A tyrosine on a β-strand sits amid the site considered here, with nonpolar and charged side chains around it. The target is a GNAT-family acetyltransferase from Clostridium, and the binder is a helical miniprotein of 78 residues. All structures and binding effects are computational predictions, and none comes from experiment.

Target sequence: MNDLKWEPLSVNHAEELLALWGDSDVIRYTAIPAPCSLEQIRSRIDSLSAFDVFVIRMEGEAMGVVGCIRMDGPGERYGVFYQLKKIFWGKGFATRAVEQLLMKMKEKSSSAVFYADVVAGNIASEKILRHFHFHCISVEEDGFERDGIKRAVRKYKL

Starting binder sequence: MRKRLDLEKLTPEQKEKLLKIYDNHAFSAMKIVFAAMGLSVEEAKELKKKAQEEYEENLRKMGISPEELEEIIKKIEK

Computed backbone of the complex, before any changes:
Amino acid sequence: MNDLKWEPLSVNHAEELLALWGDSDVIRYTAIPAPCSLEQIRSRIDSLSAFDVFVIRMEGEAMGVVGCIRMDGPGERYGVFYQLKKIFWGKGFATRAVEQLLMKMKEKSSSAVFYADVVAGNIASEKILRHFHFHCISVEEDGFERDGIKRAVRKYKL
Amino acid sequence: MRKRLDLEKLTPEQKEKLLKIYDNHAFSAMKIVFAAMGLSVEEAKELKKKAQEEYEENLRKMGISPEELEEIIKKIEK
Repeated sequence: MNDLKWEPLSVNHAEELLALWGDSDVIRYTAIPAPCSLEQIRSRIDSLSAFDVFVIRMEGEAMGVVGCIRMDGPGERYGVFYQLKKIFWGKGFATRAVEQLLMKMKEKSSSAVFYADVVAGNIASEKILRHFHFHCISVEEDGFERDGIKRAVRKYKL
Repeated sequence: MRKRLDLEKLTPEQKEKLLKIYDNHAFSAMKIVFAAMGLSVEEAKELKKKAQEEYEENLRKMGISPEELEEIIKKIEK
């Protein structure tokens, strides 16, 4: 089984990420606008590149983005996220990426605390979080709205 | 004025409330960062500032500083 290649997110990834963040199925449970322009993608990269965020590759193909947002303040608190291109769904790749991310972050900080949100209906994402023993600690009813449809947000902590 | 929690004698109810405040702060900050493509940089900074101010005020009402909570949070969760 080939290893995933991890590249720090940078503006050089912008065109490759158009296939990711321009896909309506990928962004369904996100706040990413549709349509998503290359300029908006570069702006998002600028915002995310300050954190531990990576493009992951398999055999030269950019699979998606995985990373952590470190919260301001003295604690080691991280918000985890992951988004893969649809052609890579259902094959265990997101699970492998999240596993390696968590290992990387725990090596950097043994006291790290991890958080993640899952919009109701995003069963694949919730399954990954439960696999790694994230616990649902609260639910925000109507915490997400897209295209006039309101959904609950399940809040997870590891 | 010294409205302070007795950090050595926290009740289970106080521990639970402190953990909720701590965790809710992280979720608020995450939501703002992940929504940032729909916001200007200035709008995102202002929302993050407001979330931080609410966190600090909730802790002040309980008589504990953010720094003090960080020091004891591991004890609360263990």

That tyrosine, Tyr115, faces helix 1 of the binder, while helices 2 and 3 reach a target loop running from Met71 to Gly75. Each trial modifies the working design, meaning the best so far, and is compared with it.

## Trial 1: D23T

Binder Asp23, in helix 1, hydrogen-bonds to target Tyr115, rests against Ile137 and forms a salt bridge with Lys157. In the D23T variant, predicted recognition of the target is far poorer. No reliable bound arrangement emerges. Threonine has no negative charge, which probably costs the pairing with the lysine.

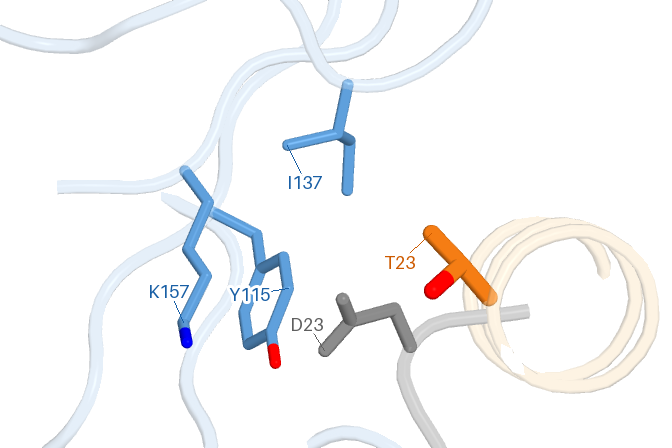
Close-up of D23T, with the old side chain in gray, the new one in orange and target Tyr115, Ile137 and Lys157 in blue. Each close-up shows one of several predicted models, with close polar atoms joined by dashes; the text counts only contacts that most of the models share.

## Trial 2: K48T/K74Q

Binder Lys48, in helix 2, forms a salt bridge with target Asp72, and binder Lys74, in helix 3, grazes target Ser111. According to the model, K48T/K74Q likely diminishes binding. Neither new residue stays in contact with the target. The lost salt bridge is a plausible cause, although the two substitutions are not tested separately.

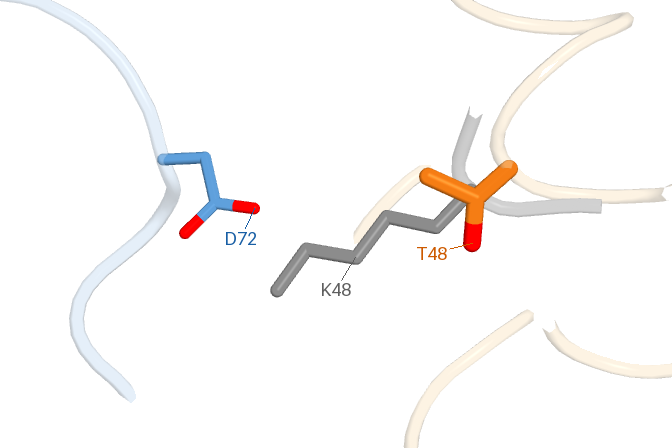
K48T beside target Asp72.

## Trial 3: A26P

Binder Ala26, in helix 1, sits against target Tyr115. The binder with A26P is predicted to be a far weaker hit than the working design. The model cannot place it on the target with confidence. Proline lacks a backbone amide hydrogen and may distort the helix that supplies most of the interface.

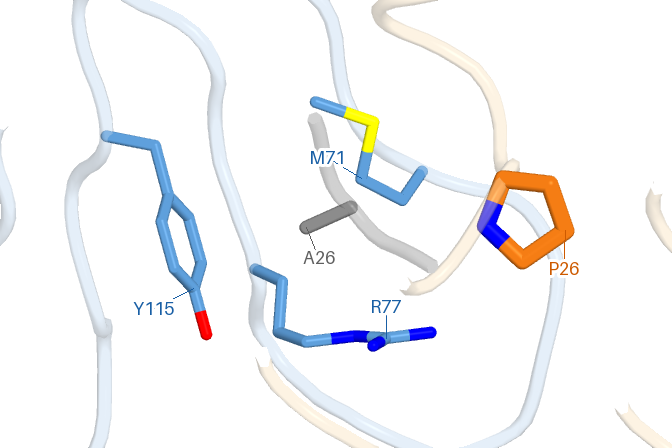
A26P laid onto the earlier design's pose, with target Met71, Arg77 and Tyr115.

## Trial 4: A26W/K31M

This trial replaces binder Ala26, next to target Tyr115, and binder Lys31, which pairs with target Glu140 from the same helix. The A26W/K31M variant is expected to leave the binder far less able to bind the target. Its position is too uncertain to assign contacts. Tryptophan may crowd the space beside the tyrosine and methionine cannot form a salt bridge, so either could contribute.

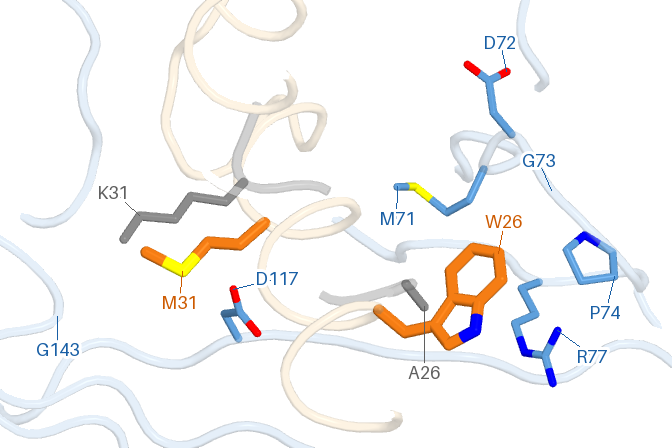
A26W/K31M among target residues including Met71, Asp72, Arg77 and Asp117.

## Trial 5: A26R/F27Y

Binder Ala26 and Phe27 both touch target Tyr115, and the phenylalanine also meets target Asp117, Ile137, Lys155 and Tyr156. With A26R/F27Y, computed affinity is greatly lowered relative to the working design. No dependable complex results. Arginine may be too large for the alanine's place, or the added hydroxyl may be hard to bury.

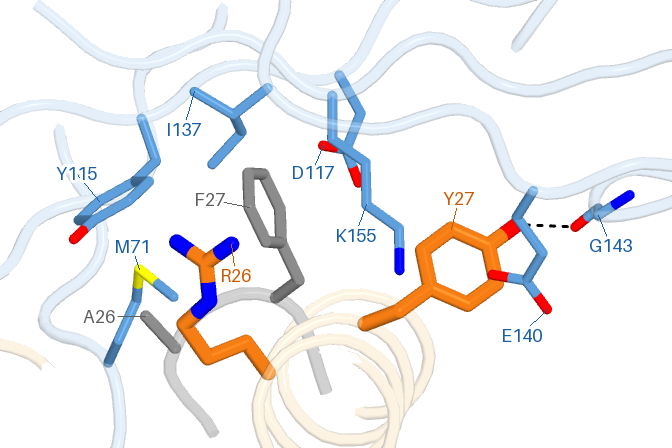
A26R/F27Y with target residues including Tyr115, Asp117, Ile137 and Lys155.

## Trial 6: A29Q

Binder Ala29, in helix 1, only brushes target Met71. For binding to the target, A29Q is predicted to be favorable. Gln29 lies against target Met71 and Asp72 and hydrogen-bonds to the Asp72 backbone. Its longer side chain and terminal amide appear to suit this loop, outweighing the loss of a hydrogen bond between binder His25 and target Arg77. A29Q is carried forward into the working design.

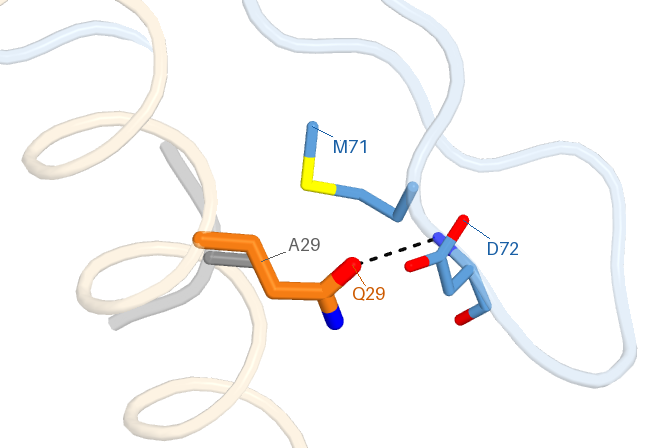
A29Q beside target Met71 and Asp72.

## Trial 7: M30R

Binder Met30, in helix 1, lies across target Ile69, Met71, Gly79, Tyr115 and Ala116. In the M30R variant, modelled recognition of the target is poorer. Arg30 still meets target Met71 and Gly79, and adds a hydrogen bond to the Val80 backbone and a salt bridge with Asp117. These probably fail to repay the lost nonpolar packing and the cost of burying a charge.

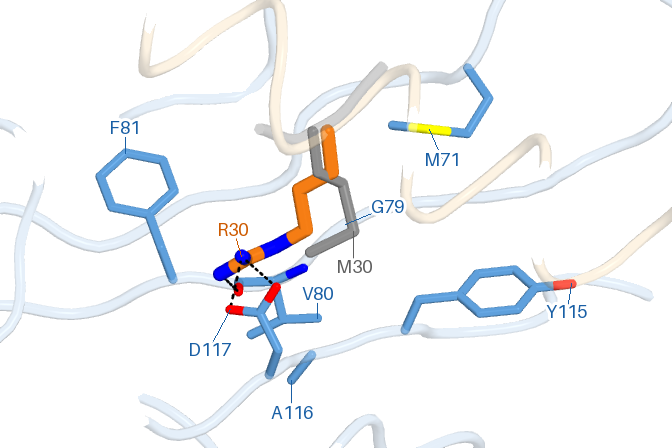
M30R with target residues including Met71, Gly79, Val80, Tyr115 and Asp117.

## Trial 8: F27G

In the working design, binder Phe27 nestles among target Tyr115, Ile137 and Lys155. From what the model says, F27G likely diminishes binding sharply. The variant finds no well-defined position on the target. Glycine removes the nonpolar side chain and also favors helices poorly, and both effects may matter.

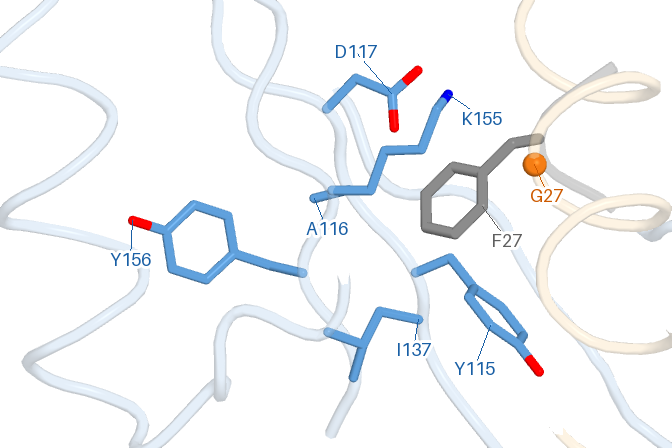
F27G with target residues including Tyr115, Ile137 and Lys155.

## Trial 9: K78Q

Lys78, at the binder's C-terminus, has no lasting contact with the target. The binder with K78Q is predicted to be a hit comparable to the working design. Gln78 is likewise unengaged, which presumably explains why losing this charge matters little. The substitution is not retained.

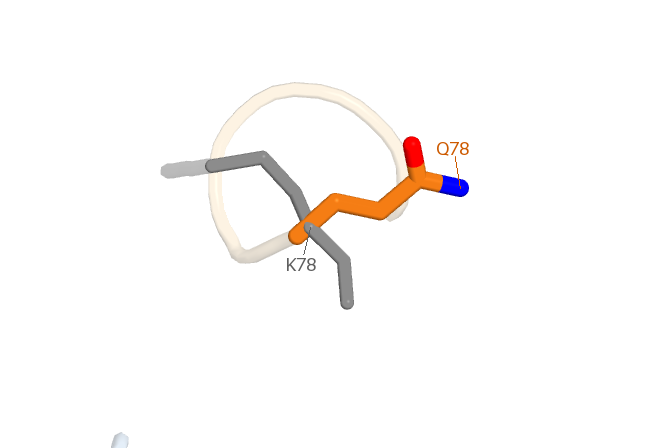
K78Q with the old binder laid onto the new pose and no target residue near enough to draw.

## Trial 10: Y22V/F27L

Binder Tyr22, in helix 1, leans on target Arg77 and hydrogen-bonds to it and to the Pro74 backbone. Binder Phe27 contacts target Tyr115, Ile137 and Lys155. The Y22V/F27L variant is expected to leave the binder better able to bind the target.

Val22 rests on target Pro74 and Arg77 without the hydrogen bonds, and Leu27 keeps the phenylalanine's partners. Binder Met30 shifts from target Met71 to Asp117. Smaller nonpolar side chains may let the helix seat better, though this trial cannot apportion the gain. Both substitutions join A29Q in the working design.

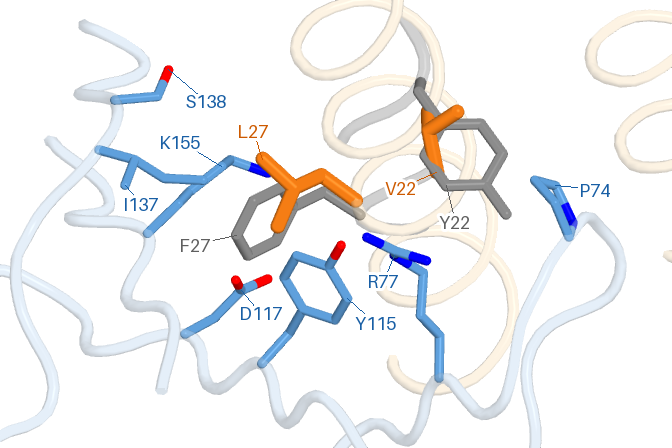
Y22V/F27L with target residues including Pro74, Arg77, Tyr115, Ile137 and Lys155.

## Trial 11: V22Y/S65T

Binder Val22 touches target Pro74 and Arg77, whereas Ser65, in a binder loop, has no regular target partner. With V22Y/S65T, predicted affinity is greatly lowered. Tyr22 keeps the valine's partners and hydrogen-bonds through its backbone to target Arg77, which also gains contacts with binder His25 and Ala26. Thr65 remains unengaged. Binder Ile73 loses target Pro74, and binder Met37 loses target Pro33 and Gln40, suggesting that the binder sits differently.

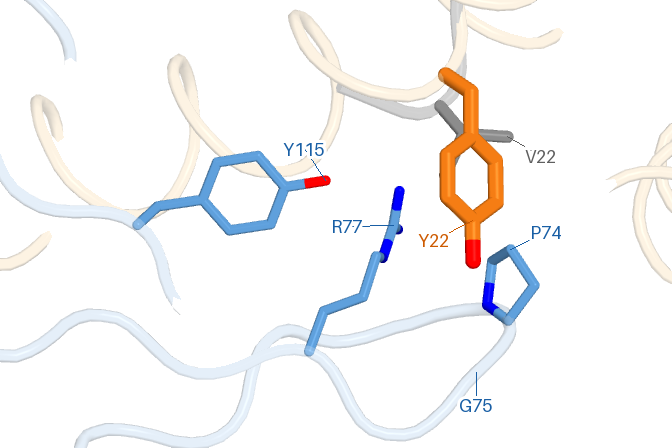
V22Y with target Pro74, Gly75, Arg77 and Tyr115.

## Trial 12: V22Y

Here binder Val22, against target Pro74 and Arg77, is replaced alone. V22Y is computed to be strongly unfavorable for binding. Tyr22 retains only the arginine contact, and binder Ile73 and Met37 suffer the same losses as in trial 11, although binder Glu77 gains a salt bridge with target Lys157. This isolates a preference for valine when Leu27 is present, perhaps because the bulky ring hinders a close fit around target Pro74.

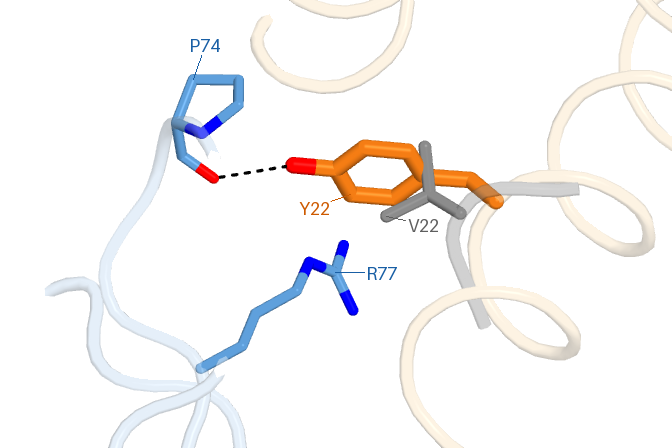
V22Y beside target Pro74 and Arg77.

## Trial 13: E77L

Binder Glu77, in helix 3, forms a salt bridge with target Arg77. In the E77L variant, predicted recognition of the target is poorer. Leu77 only skims the arginine, which now pairs with binder Asp23, and binder Met37 parts from target Pro33 and Gln40. An acidic side chain probably suits this basic patch better than a nonpolar one.

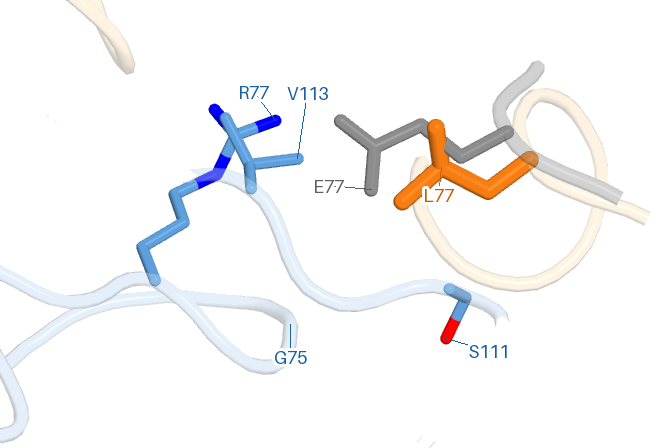
E77L with target Gly75, Arg77, Ser111 and Val113.

## Trial 14: M37A

Binder Met37, near the end of helix 1, reaches target Trp21, Ile32, Pro33, Gln40 and Arg44. According to the model, M37A likely has little or no effect on binding. Ala37 settles against target Ala31 and Ile32. The methionine's wider contacts thus seem to add little, which weakens them as an explanation for trials 11 to 13. The working design keeps Met37.

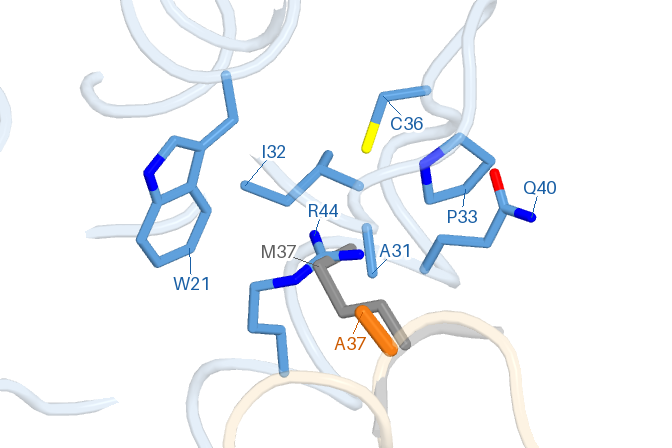
M37A with target residues including Trp21, Ala31, Ile32, Pro33 and Arg44.

## Trial 15: V22Y/A35S

Binder Val22 lies on target Pro74 and Arg77, and binder Ala35, further along helix 1, just reaches target Ala31. The binder with V22Y/A35S is predicted to be a far weaker hit than the working design. Ser35 remains marginal, and Tyr22 adds a backbone hydrogen bond to target Arg77. However, binder Glu77 loses its salt bridge to that arginine and binder Ile73 leaves target Pro74. Given trial 12, the tyrosine probably suffices to explain the decline.

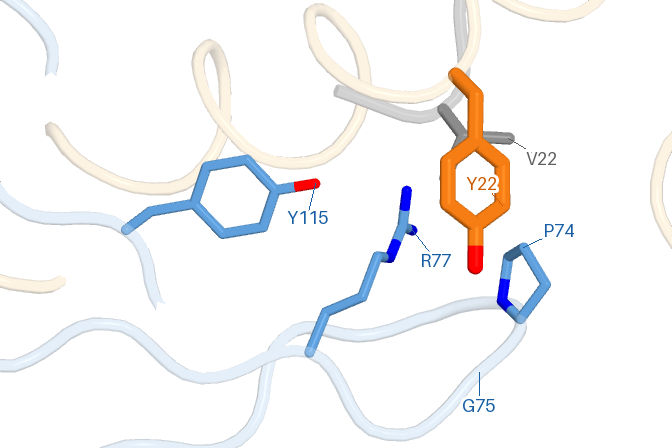
V22Y shown with target Pro74, Gly75, Arg77 and Tyr115.

## Trial 16: V22Y/E70D

Binder Val22 and Glu70, the latter in helix 3, both touch target Pro74, and the valine also meets target Arg77. The V22Y/E70D variant is expected to leave the binder far less able to bind the target. Asp70 stays on the proline, but Tyr22 engages only the arginine. Binder Ile73 loses the proline, and binder Leu27 loses target Ile137. The tyrosine is again the likelier cause.

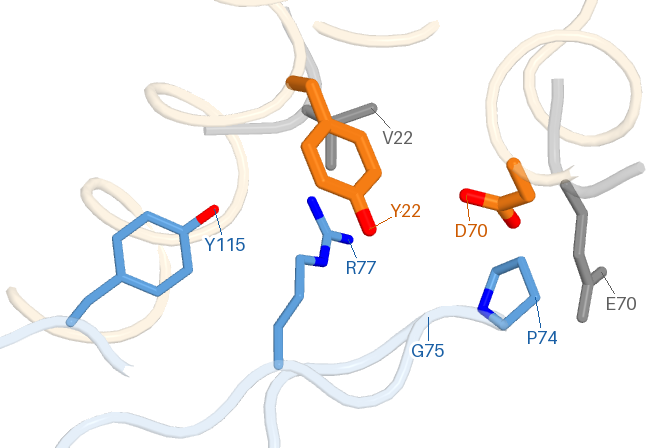
V22Y/E70D with target Pro74, Gly75, Arg77 and Tyr115.

## Trial 17: V22Y/L39K

Binder Val22 contacts target Pro74 and Arg77, while Leu39, in a binder loop, makes no persistent target contact. With V22Y/L39K, computed affinity is lowered. Lys39 finds no partner, and Tyr22 keeps the valine's contacts while hydrogen-bonding to the proline's backbone. Binder Met30 exchanges target Tyr115 and Asp117 for Met71. The penalty is milder than in the other V22Y variants, possibly because binder Ile73 stays on the proline.

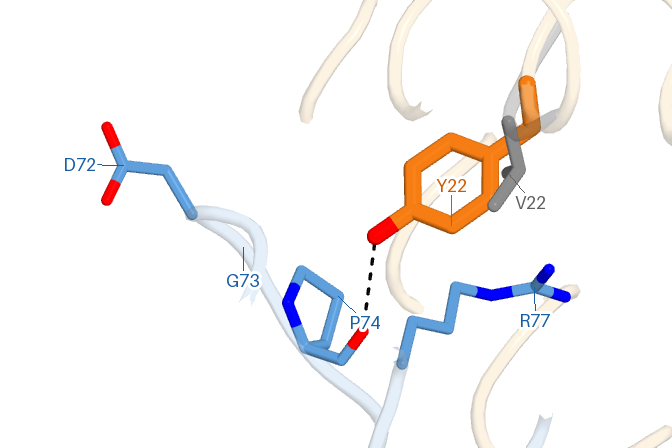
V22Y with target Asp72, Gly73, Pro74 and Arg77.

## Trial 18: L27F/E70D

Binder Leu27 sits among target Tyr115, Ile137 and Lys155, and binder Glu70 rests on target Pro74. L27F/E70D has no appreciable predicted effect on binding. Both new residues keep these partners, with Phe27 also reaching target Tyr156 and Asp70 hydrogen-bonding to the backbone of target Gly75. Both conservative exchanges appear tolerated, unless their effects cancel. Neither is carried forward.

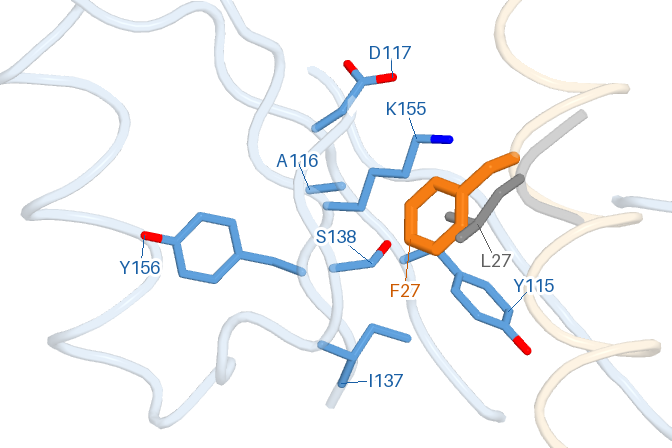
L27F with target residues including Tyr115, Ile137, Lys155 and Tyr156.

## Trial 19: D23M

Binder Asp23 still lies against target Ile137, with a hydrogen bond to Tyr115 and a salt bridge to Lys157. In the D23M variant, modelled recognition of the target is far poorer. Met23 touches only the isoleucine. Since both small, polar threonine and long, nonpolar methionine fare badly here, the carboxylate is probably the important feature.

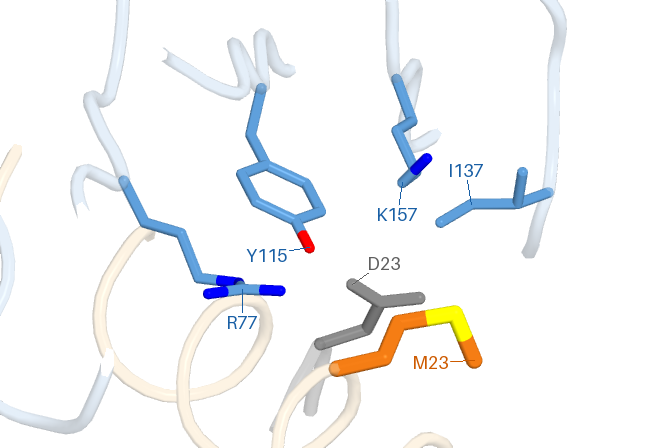
D23M with target Arg77, Tyr115, Ile137 and Lys157.

## The resulting design

The best design overall is Y22V/F27L/A29Q, reached in trial 10. It is predicted to bind far better than the starting design, and its interface is modelled with confidence.

Final binder sequence: MRKRLDLEKLTPEQKEKLLKIVDNHALSQMKIVFAAMGLSVEEAKELKKKAQEEYEENLRKMGISPEELEEIIKKIEK

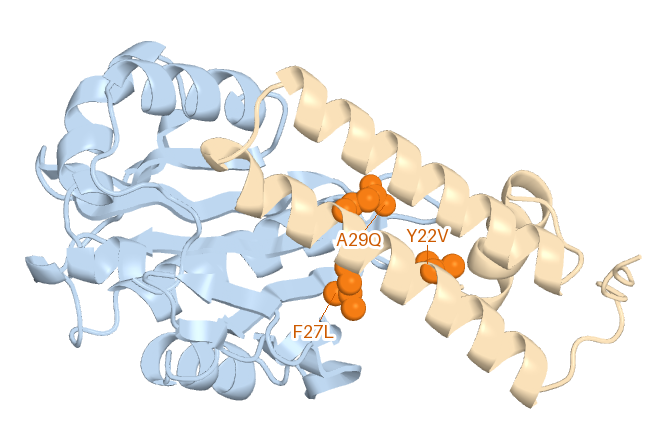
The whole final complex, with the target in pale blue, the binder in pale orange and the side chains that differ from the start as orange spheres.

## What the predictions favor

The predictions favor a helix laid across the strands around target Tyr115. Binder position 23 calls for aspartate, which links that tyrosine and target Lys157. Position 27 favors a substantial nonpolar side chain, leucine or phenylalanine, over glycine, and position 30 favors methionine over arginine. Alanine is the safest choice at position 26, where proline is strongly disfavored and bulky residues are suspect, although they appear only alongside other substitutions.

Toward the target loop and Arg77, the predictions favor glutamine at binder position 29, to reach the backbone of target Asp72, and compact valine at position 22. With Leu27 present, tyrosine at position 22 is best avoided despite its hydrogen bonds. Glutamate is preferred to leucine at binder position 77, and the salt bridges of binder Lys31 and Lys48 may be worth keeping, though neither is tested alone.

Binder Val33 and Phe34 cover target Ile69, the latter also Phe81, and binder Ile73 meets target Pro74, but these positions are never varied. Binder positions 37 and 78 offer some freedom, accepting alanine and glutamine respectively with little change in predicted binding.